A tyrosine on a helix of ribosomal protein S16 from Streptococcus sits at the heart of this binding site, with an arginine beside it and an aspartate-bearing loop nearby. The binder is a helical miniprotein of 91 residues. All structures and outcomes here are computed, and none comes from an experiment.

Target sequence: MVEITYIDSYKQERVLNYDSLEDFFRAFAGCLTVPDYLKVNKVTINEQDIHYSGQIGDLYRDMQTRDLSAYL

Starting binder sequence: SSLSFLEFFEKAEKIGEEIAEKNKGKKPEEVIDEAIEELKKDPEIREFTREYPYVPAREVVKPIAKVMGIEDPEYIERLKAYMLREIIRRQ

Structure prediction before any mutation:
Amino acid sequence: MVEITYIDSYKQERVLNYDSLEDFFRAFAGCLTVPDYLKVNKVTINEQDIHYSGQIGDLYRDMQTRDLSAYL
Amino acid sequence: SSLSFLEFFEKAEKIGEEIAEKNKGKKPEEVIDEAIEELKKDPEIREFTREYPYVPAREVVKPIAKVMGIEDPEYIERLKAYMLREIIRRQ
Repeated sequence: MVEITYIDSYKQERVLNYDSLEDFFRAFAGCLTVPDYLKVNKVTINEQDIHYSGQIGDLYRDMQTRDLSAYL
Repeated sequence: SSLSFLEFFEKAEKIGEEIAEKNKGKKPEEVIDEAIEELKKDPEIREFTREYPYVPAREVVKPIAKVMGIEDPEYIERLKAYMLREIIRRQ
């Protein structure tokens, strides 16, 4: 349901997937194996782009400021 | 905990900035040690930190690094790891 496409240290696109916003937030508020400074290319909720621009480590903070109900 | 994430983010930024300014000239790890002690003073912040220890490590180290002029992202990641380890050890 939540899909995050990011660029790894070798400039390769990688994907993180979570079944729900709850699972996403639980993971991103914990210790990730992905460095915070990596660039996010795209974030979708139910295949709808939320138009996030930034780094992995700032994503959960940004999503806390949004009304995500439109994507559910 | 009784703090929302947004409320915590605002408090964490302030703590990191103020502690770094008060401890200029010290090593980044020593500044982080002082920040951990500051987090313990407010019961709501202490409770949030116990529940989500990674969030303070991320959100306090960022403003510390900014004030101290630390720009290397790999070094900042290591400082976040240091802070997380110390928060857990002190609980």

The binder's first and fourth helices meet the target around Tyr60 and Arg61, while its fourth and fifth reach the target loop carrying Asp36. Every substitution is made in the binder, and each design is compared with the template, the best design up to that point.

With valine in place of Ala35 and arginine in place of Tyr54, does the design retain less predicted affinity than the template? Yes, it retains less. Position 35, on the second helix, makes no lasting target contact. Tyr54, on the fourth, rests against the target's Ala29, Gly30 and Cys31 and hydrogen-bonds to Asp36. Arginine forms a salt bridge with Asp36 and a hydrogen bond to the target's Leu32 backbone, but leaves Ala29 and Cys31. The ring may suit this patch better.

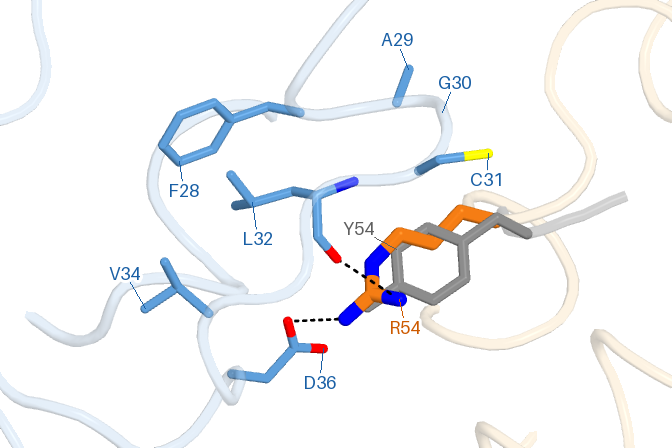
Arginine in place of Tyr54 near the target's Ala29, Gly30, Cys31 and Asp36, with the old side chain gray, the new one orange and target residues blue. The close-ups each come from a single predicted structure, whose polar contacts are dashed; the description keeps to bonds found in a majority of the models.

Is predicted binding preserved, improved or reduced with phenylalanine in place of Glu13 and leucine in place of Glu77? Greatly reduced, and the model cannot place the binder reliably. In the template, Glu13 on the first helix pairs with the target's Arg61, and Glu77 on the fifth lies along the target's Pro35, Asp36 and Tyr37. Leucine removes a like charge beside Asp36, but phenylalanine cannot supply the salt bridge. Either change could be responsible.

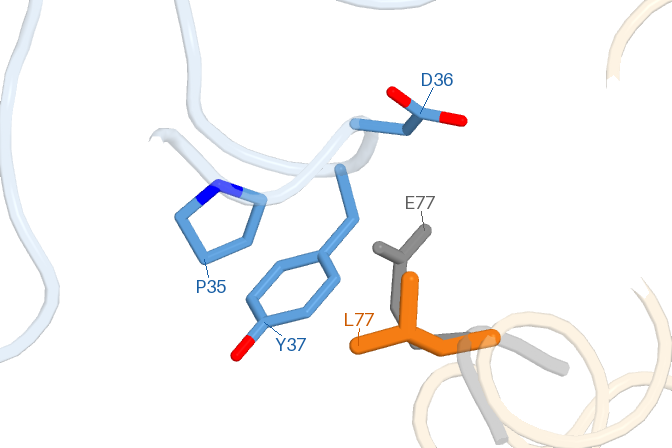
Leucine in place of Glu77, beside the target's Pro35, Asp36 and Tyr37.

Which direction does modelled binding move with glutamate in place of Lys62 and aspartate in place of Lys80? Steeply downward, with no dependable pose. Lys62 on the fourth helix and Lys80 on the fifth form salt bridges with the target's Asp58 and Asp36, respectively. Reversing their charges probably turns attraction into repulsion.

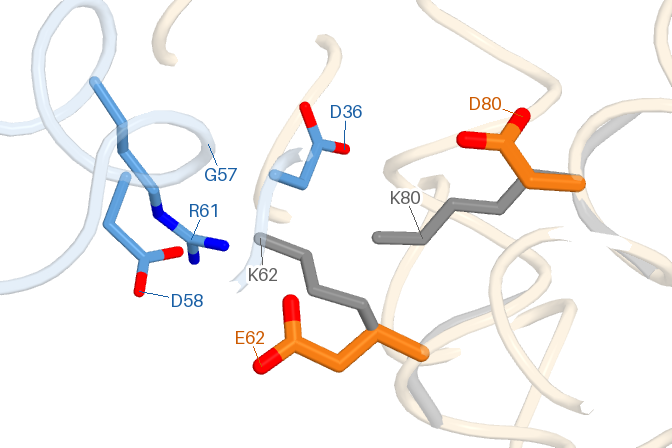
Glutamate in place of Lys62 and aspartate in place of Lys80, overlaid on the template's pose near the target's Asp58 and Asp36.

Do asparagine in place of Arg58 and arginine in place of Lys62 damage predicted binding? They do, severely, and the docking becomes uncertain. The binder's Arg58, on the fourth helix, lies against the target's Gly57 and Tyr60, hydrogen-bonds to the Phe28 backbone and pairs with Asp36. Short, neutral asparagine is unlikely to span these partners. Position 62 stays positive, making Arg58 the likelier loss.

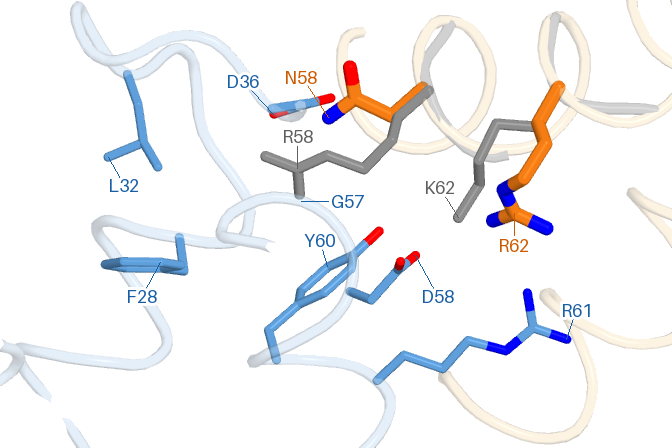
Asparagine in place of Arg58 and arginine in place of Lys62, overlaid on the template's pose near the target's Phe28, Asp36, Asp58 and Tyr60.

Does isoleucine in place of both Glu59 and Glu77 weaken computed binding? Yes, sharply, and no trustworthy pose emerges. Glu59, on the fourth helix, hydrogen-bonds to the target's Tyr60 and pairs with Arg61, neither of which an isoleucine side chain can do. Position 77 also turns hydrophobic, so the effects cannot be separated.

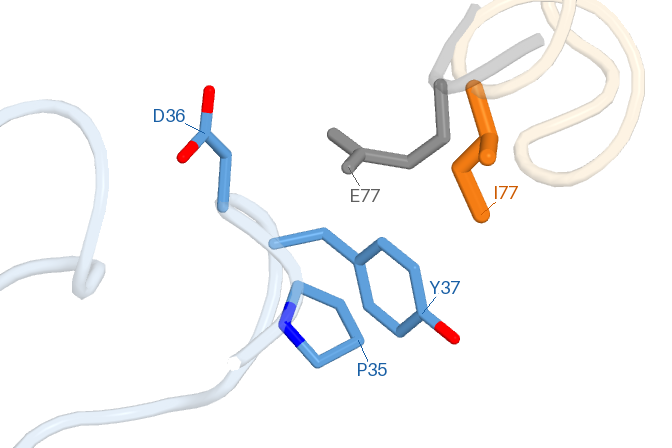
Isoleucine in place of Glu77, overlaid on the template's pose beside the target's Pro35, Asp36 and Tyr37.

Is less affinity predicted with leucine in place of Val55, isoleucine in place of Glu59 and glutamate in place of Pro73? Yes, far less, with the binder's position unresolved. Val55 on the fourth helix fits against the target's Ala29 and Tyr60, where leucine may be too bulky. Pro73 on the fifth touches the target's Tyr37. Their replacement accompanies another loss of Glu59's charge, so no single cause stands out.

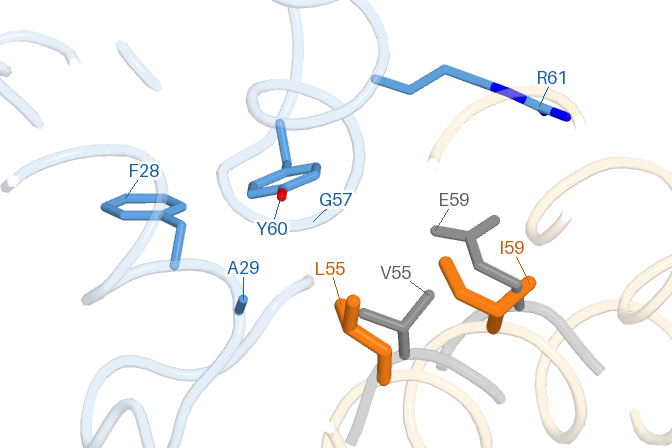
Leucine in place of Val55 and isoleucine in place of Glu59, near the target's Ala29, Tyr60 and Arg61.

Do glutamine in place of Arg58, arginine in place of Glu59 and aspartate in place of Pro73 preserve, improve or reduce modelled binding? They reduce it heavily, leaving no credible pose. Glutamine lacks the charge to pair with the target's Asp36, the new arginine would face the target's positive Arg61, and aspartate gives up proline's ring beside Tyr37. Each may contribute.

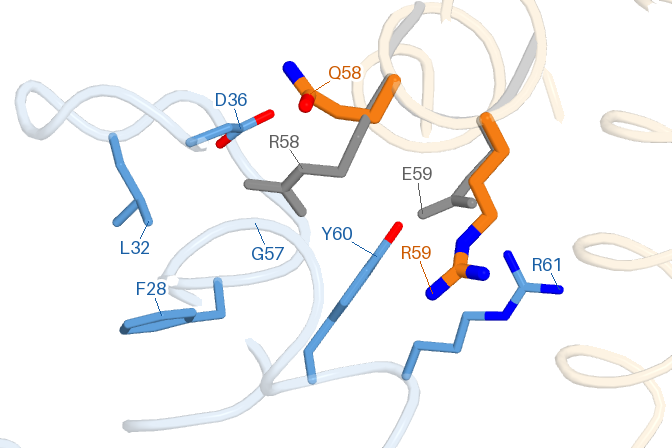
Glutamine in place of Arg58 and arginine in place of Glu59, overlaid on the template's pose near the target's Asp36, Tyr60 and Arg61.

Which way does predicted binding move with asparagine in place of Leu6 and aspartate in place of Glu13? Upward, and this design becomes the template. On the first helix, Leu6 only leans on the target's Gln64, whereas asparagine hydrogen-bonds to its backbone. Asp13 keeps the salt bridge to the target's Arg61. The binder's Lys62 also gains a hydrogen bond to the target's Gly57 backbone and no longer crowds Arg61. Both substitutions may help.

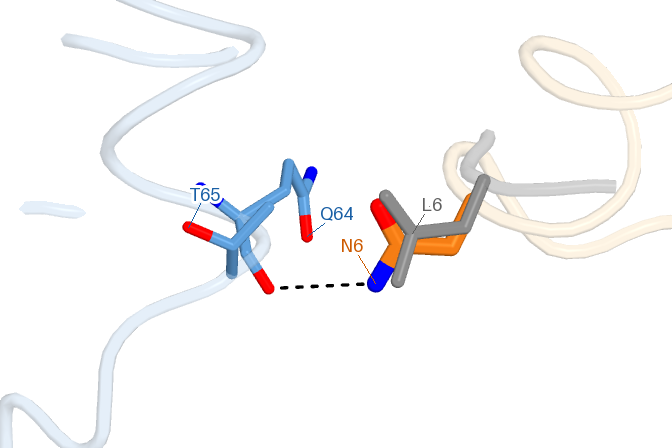
Asparagine in place of Leu6, beside the target's Gln64 and Thr65.

Is computed binding damaged by glycine in place of Ala20 and valine in place of Ala35? It is, badly. Neither position, on the first and second helices, holds a target contact before or after. Yet the binder's Asn6 and Tyr54 lose their hydrogen bonds to the target's Gln64 and Asp36, and its Phe5 shifts from Ala29 to Tyr60. The effect seems indirect, perhaps through helix packing.

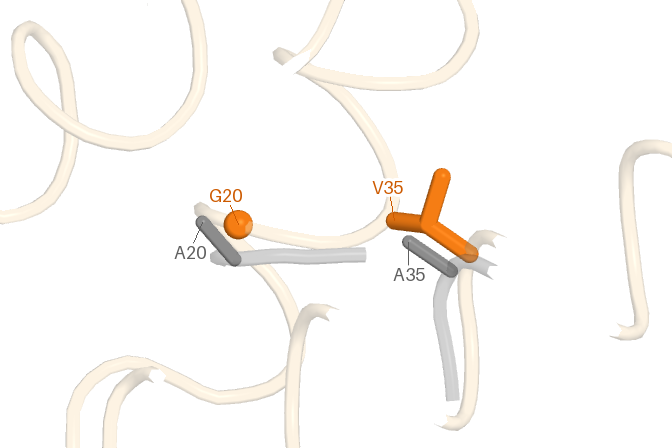
Glycine in place of Ala20 and valine in place of Ala35, with no target residue near enough to draw.

Do glutamine in place of Phe9 and tryptophan in place of Glu59 weaken predicted binding? Yes, markedly, and the model settles on no firm pose. Phe9, on the first helix, covers the target's Tyr60, Arg61 and Gln64. Glutamine offers less nonpolar surface there, and bulky tryptophan cannot replace Glu59's salt bridge to Arg61.

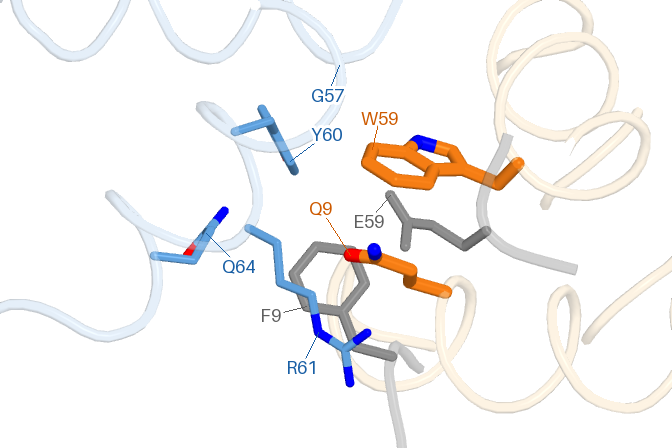
Glutamine in place of Phe9 and tryptophan in place of Glu59, near the target's Tyr60, Arg61 and Gln64.

With alanine in place of Phe9 and leucine in place of both Arg58 and Lys62, is less affinity expected? Yes, much less, and the binder's placement is doubtful. Alanine removes the ring, while the leucines can form neither the salt bridges to the target's Asp36 and Asp58 nor the hydrogen bonds to its backbone. The losses probably add up.

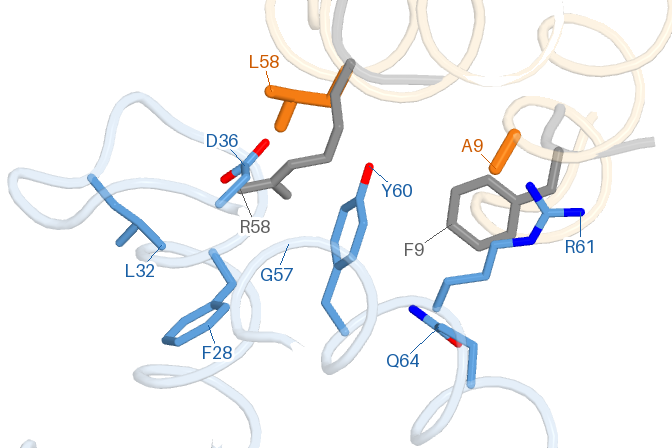
Leucine in place of Arg58 and alanine in place of Phe9, overlaid on the template's pose near the target's Phe28, Asp36, Tyr60 and Gln64.

Is modelled binding preserved, improved or reduced by tyrosine in place of Phe9 and asparagine in place of Pro73? Strongly reduced, without a reliable pose. Tyrosine keeps the ring, but its hydroxyl may fit poorly against the target's Tyr60, Arg61 and Gln64. Alternatively, losing rigid proline may unsettle the fifth helix beside the target's Tyr37.

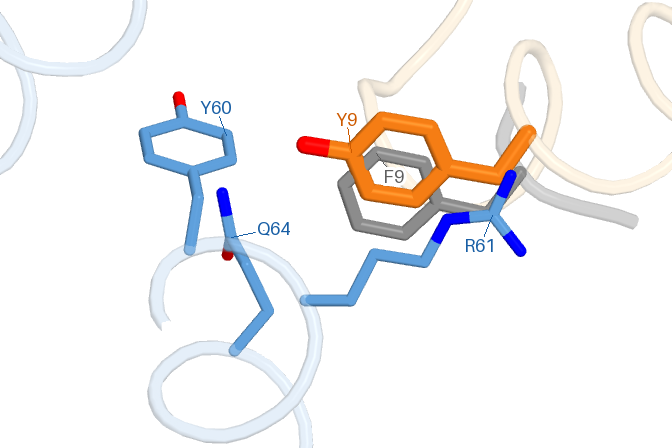
Tyrosine in place of Phe9, near the target's Tyr60, Arg61 and Gln64.

Where does predicted binding go with glutamate in place of Asp13 and arginine in place of Tyr54? Far downward. Glu13 makes no lasting contact with the target's Arg61, although it does in the starting design. Arg54 pairs with the target's Asp36 and touches Ala29 and Gly30, but again leaves Cys31. The binder's Lys62 loses its backbone hydrogen bond and crowds Arg61 once more. An added salt bridge evidently guarantees no gain.

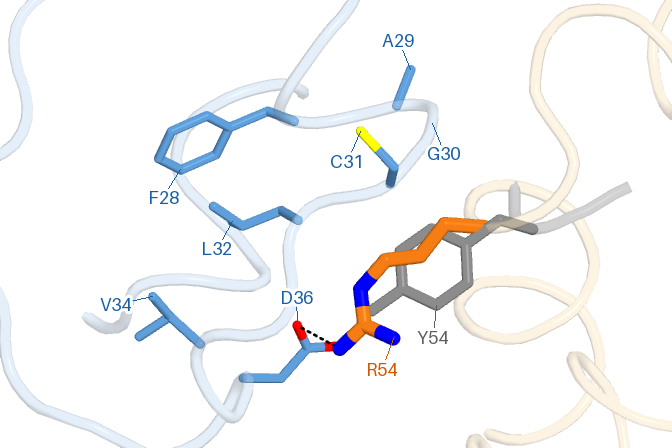
Arginine in place of Tyr54, near the target's Ala29, Gly30, Cys31 and Asp36.

Do tyrosine in place of Arg58 and leucine in place of Lys80 harm computed binding? They do, greatly, and no convincing pose remains. Both original side chains form salt bridges with the target's Asp36. Their neutral replacements would leave it without a positive partner, and with the binder's Glu77 close by.

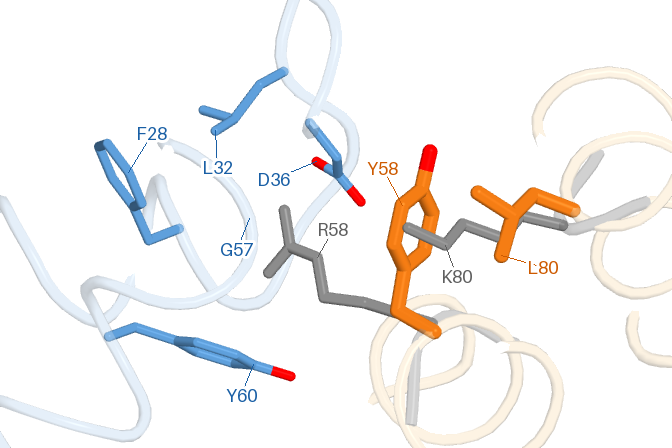
Tyrosine in place of Arg58 and leucine in place of Lys80, overlaid on the template's pose near the target's Phe28, Asp36 and Tyr60.

Does glycine in place of both Ala12 and Ala20, with threonine in place of Pro56, weaken predicted binding? No, it strengthens it, and this design becomes the template. None of these positions, on the first and fourth helices, steadily touches the target. The binder's Phe9 gains the target's Thr65, Phe5 moves from Ala29 to Tyr60, Tyr52 leaves Ala29, and Asn6 loses its hydrogen bond. The helices may settle differently, but these contacts do not clearly explain the gain.

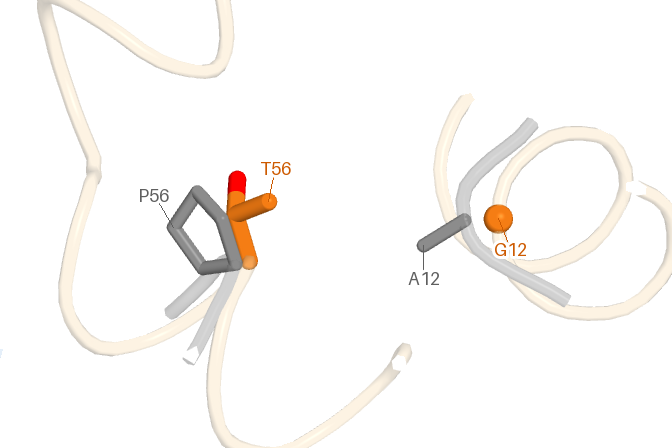
Glycine in place of Ala12 and threonine in place of Pro56, with no target residue near enough to draw.

Does the design with valine in place of Ala35 and aspartate in place of Ala81 retain less predicted affinity? No, it holds more, and both substitutions are kept. Neither position, on the second and fifth helices, contacts the target steadily. However, the binder's Arg58 and Lys80 now press against the target's Asp36, and its Glu59 against Arg61. Val35 also appears in designs that fare worse, so its effect may depend on context, or Asp81 may supply the gain.

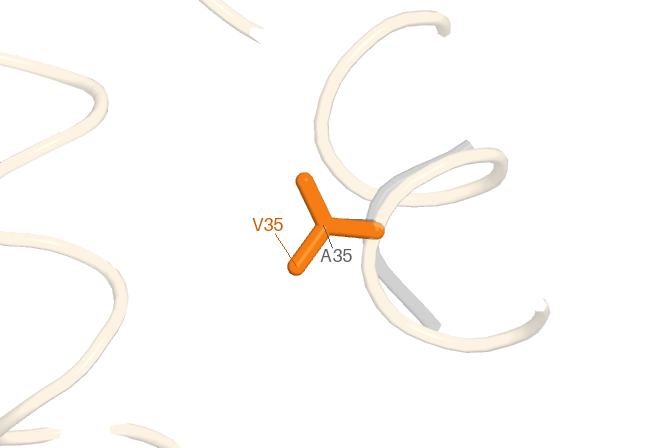
Valine in place of Ala35, with no target residue near enough to draw.

This design is the best overall, predicted to bind far better than the start and with a confidently modelled interface. It carries Asn6, Gly12, Asp13, Gly20, Val35, Thr56 and Asp81.

Final binder sequence: SSLSFNEFFEKGDKIGEEIGEKNKGKKPEEVIDEVIEELKKDPEIREFTREYPYVTAREVVKPIAKVMGIEDPEYIERLKDYMLREIIRRQ

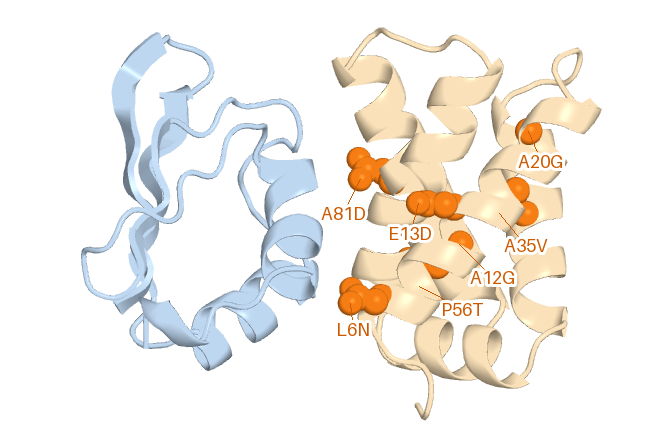
The whole final complex, with the target pale blue, the binder pale orange and side chains that differ from the start as orange spheres.

The predictions favor a nonpolar core on the binder: Phe5, Phe9 and Val55 along the target's Tyr60, Arg61 and Gln64, with Tyr54 over Gly30 and Cys31 and Pro73 against Tyr37. Around it they favor matched charges, with the binder's Asp13 and Glu59 facing the target's Arg61, Lys62 facing Asp58, and Lys80 facing Asp36. The binder's Arg58 provides the reach to lie along Tyr60 and hydrogen-bond to the target's Phe28 backbone. Polar Asn6 suits the edge near Thr65, and Glu77 stays along the loop despite its like charge with Asp36.

Designs that reverse these charges, swap them for hydrophobic groups or replace the rings at positions 9 and 54 all fare worse in the model, though always with other substitutions alongside. The predictions favor keeping that central chemistry and varying the rim and the positions behind the interface, judging each combination afresh.